The binder covers a surface of strands, loops and a short helix on a DUF1971 domain-containing protein from Sneathiella. It is a helical miniprotein of 85 residues. All structures and binding outcomes here are computed predictions, and none comes from an assay.

Target: MADPFQNLTKYSETPVFTEKSVPKSLQAAHSTKPGVWGKLCVLTGGLEFVLEAPVPVATFIQSGNHAVIEPTVRHHVQVTQPVTFKVEFYRG

Starting binder: NNHRFNERAMEQFMSQMRGVLELDIPEDPDEVLERMRRAMRRARSAEEAFRVMRRYGPAFREVLEVMERVPQFRRIMREIFGEEQ

The predicted pose of the binder on its target:
């Protein structure tokens, strides 16, 4: 249950997205570069975070919680309700 | 320097957009941001700058298209280029 971000440094983040502004690329399978971790922080509402391989696993992320995007792991989001969220990027 | 380019406003905007570039590009965002910054300094207007920025990836393009319709965002872009109403 270790916090994967504890020994990493935040170096960037996206603007806050809404259900109306979420990029299509986030809604299709994609991944971060080697060494780049993402912290998908849901601020209000919720969204579905889907890990792709080898069998898709979906987790609903509610406000106040986050999803972990491990380097190179393919994922996408599904947005079916009002939400605000951002992605913070970390590296060692 | 043939237009009133606001470097501070530009850097604040680019810092916010750096995260969007992380979503779309395989290369170092700092290198992309530097190339983009140079290209934007050659732009003669906010409209031209929007066209330049849209070339840097689909997620970035989509975010810019949404933000272009928001009055606060249009104001920020005009501020970067020193354009008055």
């Amino acid at each position: 249950m270790a916090d994967p971000f504890q020994n990493l440094t935040k170096y960037s983040e996206t603007p806050v997205f809404t259900e109306k502004s979420v990029p299509k690329s986030l809604q299709a399978a994609h991944s971060t570069k080697p060494g780049v971790w993402g912290k998908l922080c849901v601020l209000t509402g919720g969204l579905e975070f889907v890990l792709e391989a080898p069998v898709p696993v979906a987790t609903f992320i509610q406000s106040g919680n986050h999803a972990v995007i491990e380097p190179t792991v393919r994922h996408h989001v599904q947005v079916t309700q009002p939400v605000t969220f951002k992605v913070e990027f970390y590296r060692g | 320097n043939n237009h009133r380019f606001n470097e501070r406003a530009m850097e604040q905007f680019m810092s916010q957009m750096r995260g969007v570039l992380e979503l779309d590009i395989p290369e170092d965002p700092d290198e992309v941001l530097e190339r983009m910054r140079r290209a934007m300094r050659r732009a003669r207007s906010a409209e031209e700058a929007f066209r330049v920025m849209r070339r840097y990836g689909p997620a970035f393009r989509e975010v810019l298209e949404v933000m272009e319709r928001v009055p606060q965002f249009r104001r920020i872009m005009r501020e970067i280029f020193g354009e008055e109403q």

Each candidate is built on and compared with the template, the best design so far. Mutations are always in the binder.

## Candidate 1

Problem: What does Val20Gln do in helix 1?

Solution: The candidate is less likely to bind, by the model. Val20 rests against the target's Pro15, whereas the glutamine version finds no reliable placement. A polar amide probably suits that nonpolar ring poorly. The template stays.

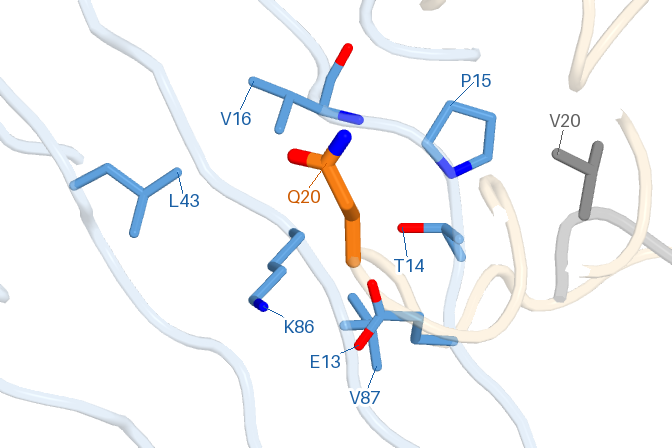
Val20Gln overlaid on the earlier pose near the target's Thr14, Pro15 and Val16, with the old side chain gray, the new one orange and target residues blue. Each close-up shows one of several predicted models, with close polar atoms joined by dashes; the text follows the consensus of the predictions, so the two can differ.

## Candidate 2

Problem: How do Asp24Leu, in helix 1, and Val70Thr, in a loop, fare?

Solution: Together they give a far stronger expected binder, the new template. Asp24 only grazes the target's Ser25, while leucine lies against its Pro23. Position 70 has no steady contact either way, and the binder's Glu62 gains a hydrogen bond to target Ser25. Covering proline with a nonpolar side chain plausibly helps, though neither mutation is tested alone.

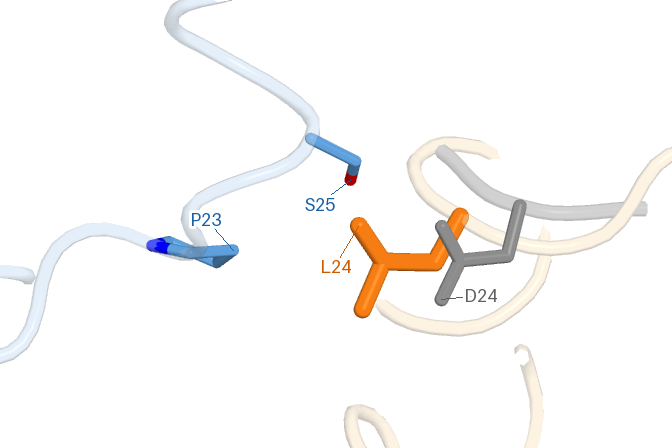
Asp24Leu with the target's Pro23 and Ser25.

## Candidate 3

Problem: What follows from Glu62Gln in helix 4?

Solution: A weaker binder is expected, and the template is unchanged. Glu62 hydrogen-bonds to the backbone of the target's Lys24 and Ser25 and to the serine side chain. Glutamine hardly reaches either. Their similar size suggests that the carboxylate, a better hydrogen-bond acceptor, is what matters.

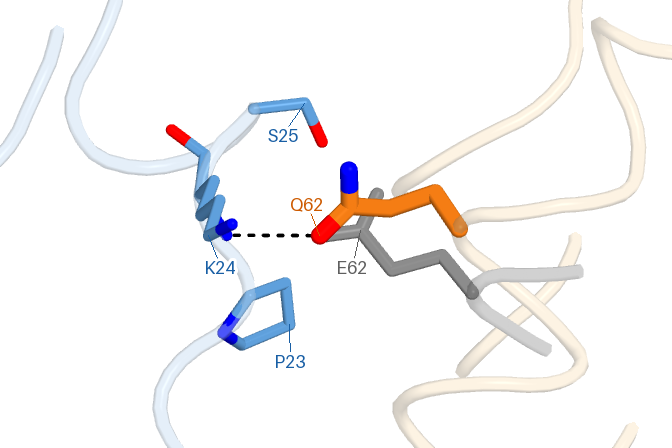
Glu62Gln beside the target's Pro23, Lys24 and Ser25.

## Candidate 4

Problem: What happens with Gly19Tyr, Glu22Asp, Pro26Asp and Glu62Pro?

Solution: By the model, binding becomes far less likely, so all are dropped. No dependable pose emerges. In the template, Glu22 hydrogen-bonds to the target's Tyr11 and forms a salt bridge with its Lys33, which shorter aspartate may not reach. Tyrosine could crowd the space at Gly19, and proline removes the carboxylate of Glu62 and may bend helix 4. These effects cannot be separated.

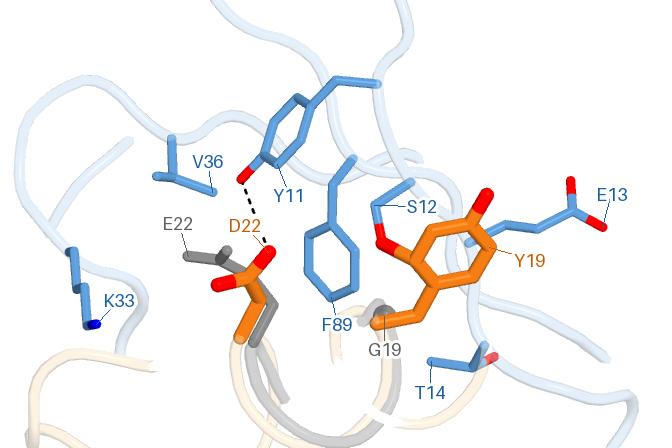
Gly19Tyr and Glu22Asp with the target's Tyr11, Ser12, Lys33 and Phe89.

## Candidate 5

Problem: What does Gln16Leu do in helix 1?

Solution: This candidate is expected to be a stronger binder and becomes the template. Glutamine merely brushes the target's Glu13 and Pro15, but leucine settles against Pro15. Burying more of that ring probably explains the gain, even as the binder's Arg18 leaves target Tyr11. Arg18 also moves away from the like-charged target Arg91, which may help.

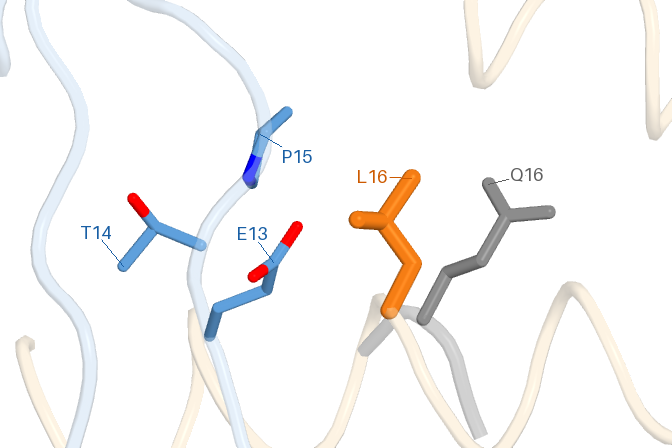
Gln16Leu next to the target's Glu13, Thr14 and Pro15.

## Candidate 6

Problem: How does Glu22Met combine with Glu62Asp?

Solution: The pair makes binding less likely, by the model, and is not kept. Methionine retains contact with the target's Tyr11, Val36 and Phe89 and gains a backbone hydrogen bond to Lys33, but loses the Tyr11 hydrogen bond and the salt bridge. Asp62 scarcely touches target Ser25, apparently too short for glutamate's hydrogen bonds. Either change could be responsible.

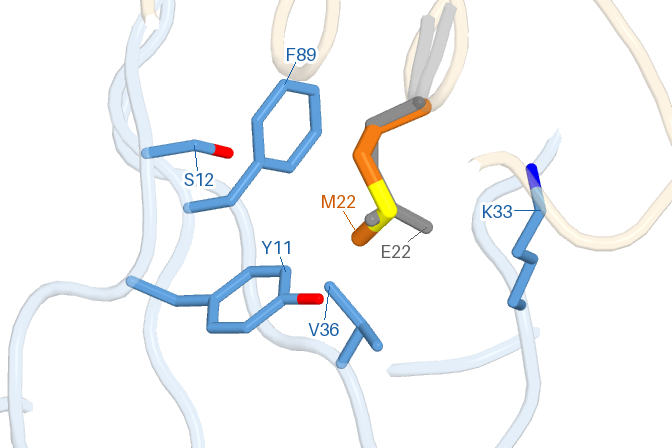
Glu22Met among the target's Tyr11, Lys33, Val36 and Phe89.

## Candidate 7

Problem: What comes of Leu16Lys, Val20Pro, Leu23Phe and Gln72Leu?

Solution: The result is expected to be a much weaker binder, so the template stands. The pose shifts, and positions 16 and 20 both leave the target's Pro15. Leu23 sits among target Thr14, Phe17, Leu26, His30 and Phe89; bulkier phenylalanine loses the first two and the backbone hydrogen bond to His30, while reaching other residues. Leu72 has no steady contact. Proline may also distort helix 1, but no single cause is isolated.

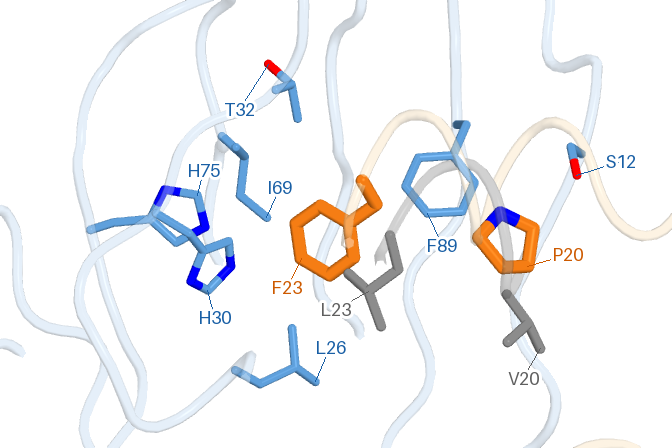
Leu23Phe and Val20Pro with the target's Ser12, Leu26, His30 and Phe89.

## Candidate 8

Problem: What do Leu23Glu and, in helix 2, Pro29Tyr do?

Solution: They leave the design less likely to bind, by the model, and are discarded. Glu23 hydrogen-bonds to the target's His30 but gives up contact with its Thr14 and Phe17. Tyr29 only skims target Lys33. A charge in a largely nonpolar pocket is the likelier cost, although the two are tested together.

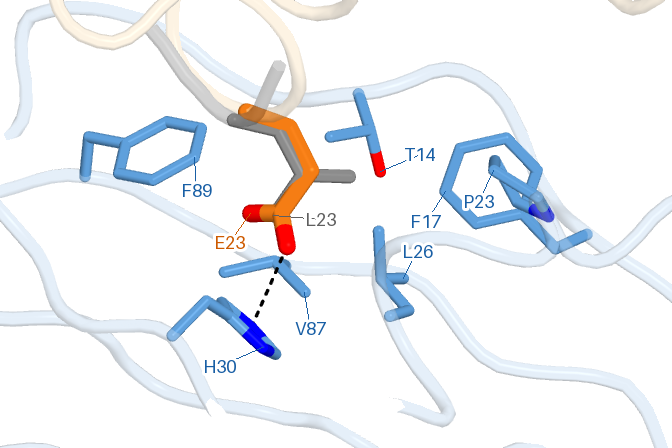
Leu23Glu amid the target's Thr14, Phe17, Leu26, His30 and Phe89.

## Candidate 9

Problem: How does the binder respond to Pro26Ile, Glu27Asp, Arg69Leu and Phe73Leu?

Solution: It is more likely to bind, by the model, and all four enter the template. In helix 4, Leu69 rests on the target's Ser21, which arginine only brushes. In helix 5, Leu73 keeps phenylalanine's contact with target Pro15. Loop positions 26 and 27 hardly touch the target, but the binder's Ile25 now meets target Lys33, and its Gln72 contacts Pro15 and hydrogen-bonds to the Val16 backbone. This shared gain in coverage seems to outweigh the loss of Glu22's salt bridge.

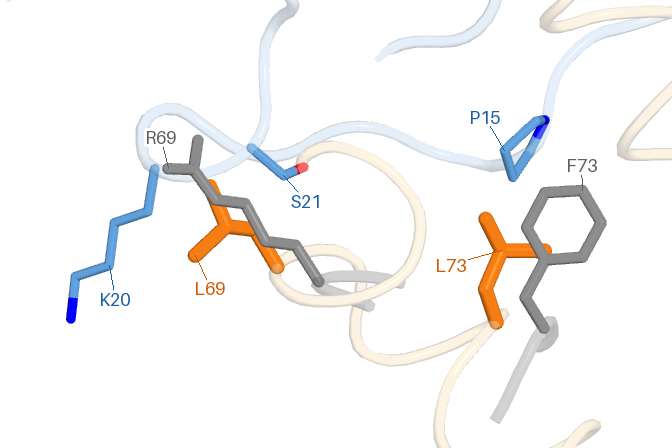
Arg69Leu and Phe73Leu with the target's Pro15, Lys20 and Ser21.

## Candidate 10

Problem: What is the effect of Ile25Ser, in a loop, with Arg61Glu in helix 4?

Solution: Expected binding strength is about the same, and the template is retained. Serine trades isoleucine's contact with the target's Lys33 for a hydrogen bond to its Ser31 backbone, perhaps an even exchange. Position 61 has no steady contact with either charge.

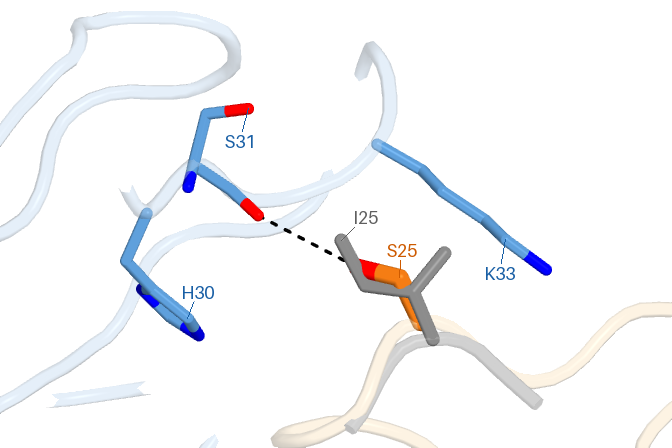
Ile25Ser near the target's His30, Ser31 and Lys33.

## Candidate 11

Problem: What if Ile25Ser comes with Tyr56Glu in helix 3?

Solution: This version is expected to be a weaker binder and is set aside. Serine makes the same trade, while the binder's Leu24 loses target Pro23 and its Glu62 stops resting against target Ser25. Position 56 has no steady target contact, so any effect there is probably indirect, perhaps through the binder's fold.

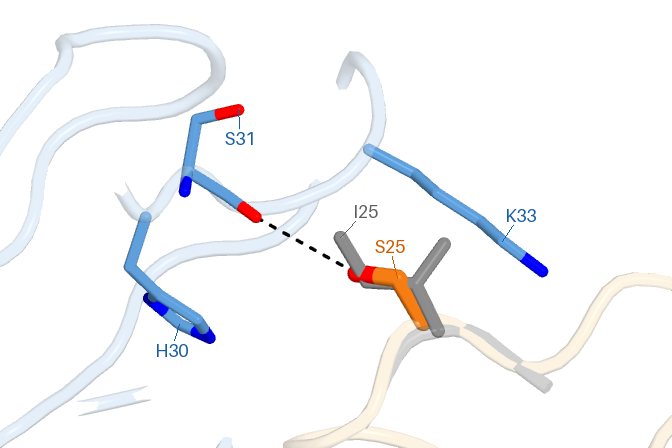
Ile25Ser with the target's Ser31 and Lys33.

## Candidate 12

Problem: How do Glu22Arg, Leu24Arg, Glu65Ile and Leu73Glu fare?

Solution: The candidate is far less likely to bind, by the model, and the template holds. No trustworthy pose is found. Charges replace the leucines covering the target's Pro23 and Pro15, Arg22 may repel target Lys33, and Ile65 cannot form glutamate's salt bridge with target Lys24. Any of these could contribute.

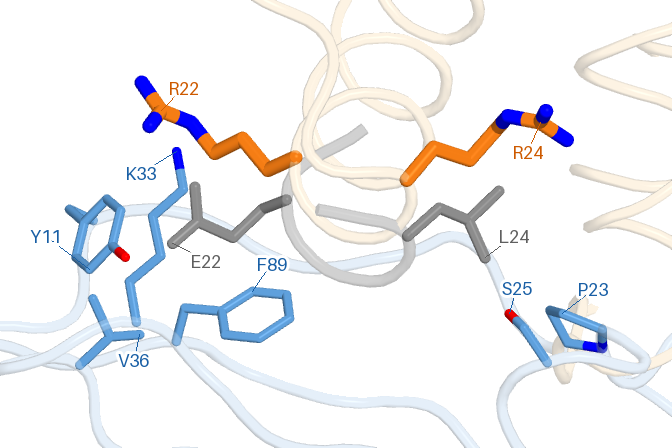
Glu22Arg and Leu24Arg overlaid on the earlier pose, near the target's Tyr11, Pro23 and Lys33.

## Candidate 13

Problem: What do Ala39Val in helix 2 and Val66Thr in helix 4 bring?

Solution: They give a weaker expected binder and are not carried forward. Val66 lies against the target's Pro23, whereas threonine contacts its Phe17 instead. A hydroxyl may be unwelcome between these nonpolar rings. Position 39 makes no steady contact, though an indirect effect remains possible.

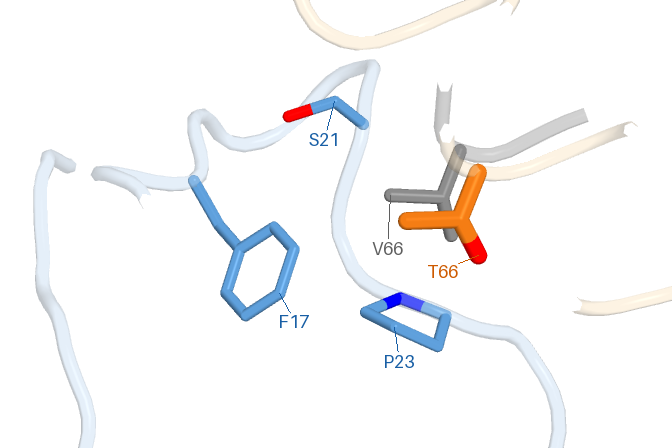
Val66Thr beside the target's Phe17, Ser21 and Pro23.

## Candidate 14

Problem: What do Phe50Leu and Met53Leu do in helix 3?

Solution: The design is about as likely to bind, by the model, so the template stays. Neither position steadily touches the target before or after, and both remain hydrophobic.

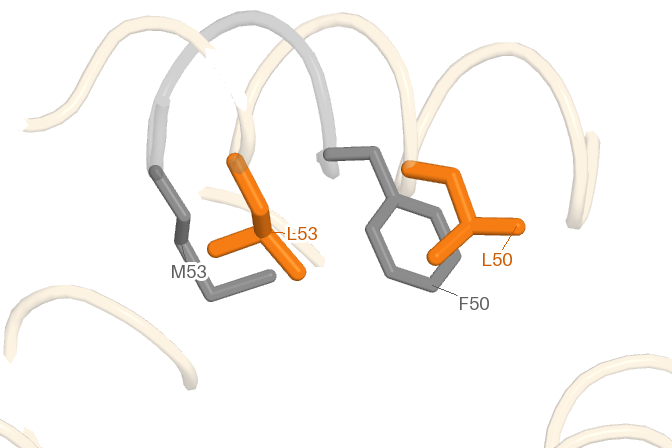
Phe50Leu and Met53Leu, with no target residue close enough to draw.

## Candidate 15

Problem: What does Val66Ser do on its own?

Solution: A far weaker binder is expected, and valine is kept. Serine loses the close contact with the target's Pro23 and only grazes that residue and Phe17. Together with the threonine result, this suggests that the site needs nonpolar bulk.

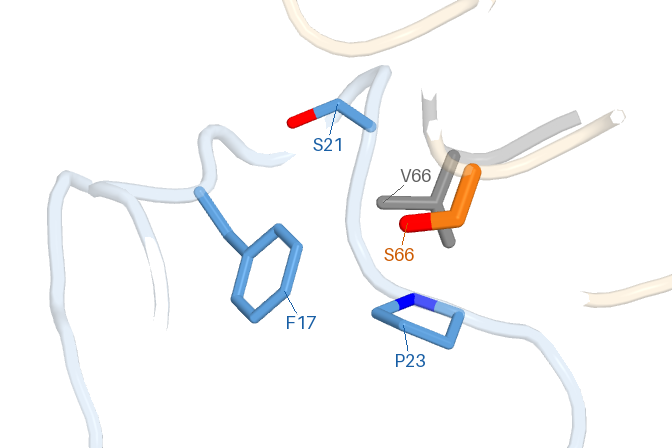
Val66Ser with the target's Phe17, Ser21 and Pro23.

## Candidate 16

Problem: What changes with Ser15Ala in helix 1 and Pro29Val in helix 2?

Solution: Expected binding is essentially unchanged, as is the template. Position 15 only brushes the target's Ser12 and Glu13 either way, and Val29 just reaches its Lys33. Both appear peripheral.

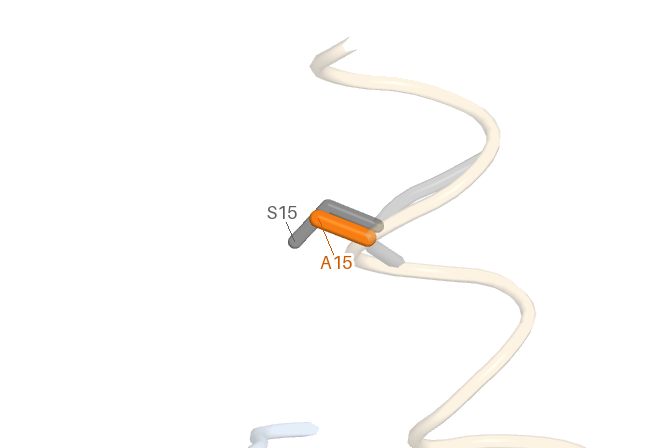
Ser15Ala, with no target residue near enough to draw.

## The resulting design

Candidate 9 is the best overall, expected to be a far stronger binder than the start, with a confidently modelled interface. It carries Gln16Leu, Asp24Leu, Pro26Ile, Glu27Asp, Arg69Leu, Val70Thr and Phe73Leu.

Final binder: NNHRFNERAMEQFMSLMRGVLELLIIDDPDEVLERMRRAMRRARSAEEAFRVMRRYGPAFREVLEVMELTPQLRRIMREIFGEEQ

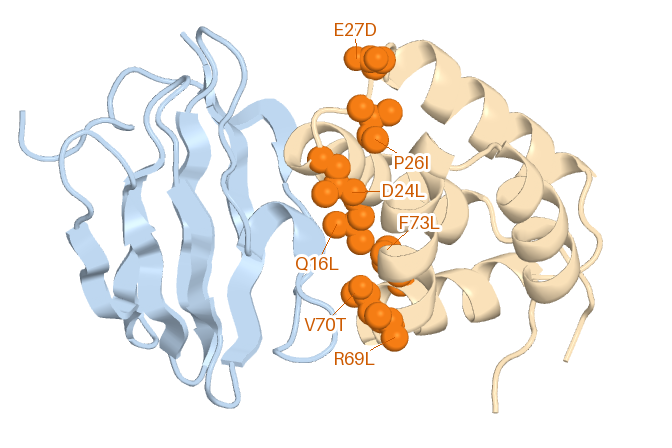
The whole final complex, with the target pale blue, the binder pale orange and side chains that differ from the start as orange spheres.

## What this target wants

The predictions favor nonpolar cover for two target prolines. The binder's Leu16, Val20 and Leu73 lie on Pro15, joined by Thr70 and Gln72, while its Leu24 and Val66 lie on Pro23. Binder Leu23 fills the pocket lined by target Phe17, Leu26 and Phe89.

Among polar contacts, the predictions favor glutamate at binder position 62, hydrogen-bonding to target Lys24 and Ser25. The binder's Glu22 bonds to target Tyr11 and its Glu65 pairs with Lys24, though neither is tested alone.

The clearest things to avoid are polar replacements for Val20 or Val66 and loss of the Glu62 carboxylate. Combined mutations also argue, less directly, against charges at binder positions 16, 23, 24 and 73, bulk at 19 and 23, and proline within the contacting helices.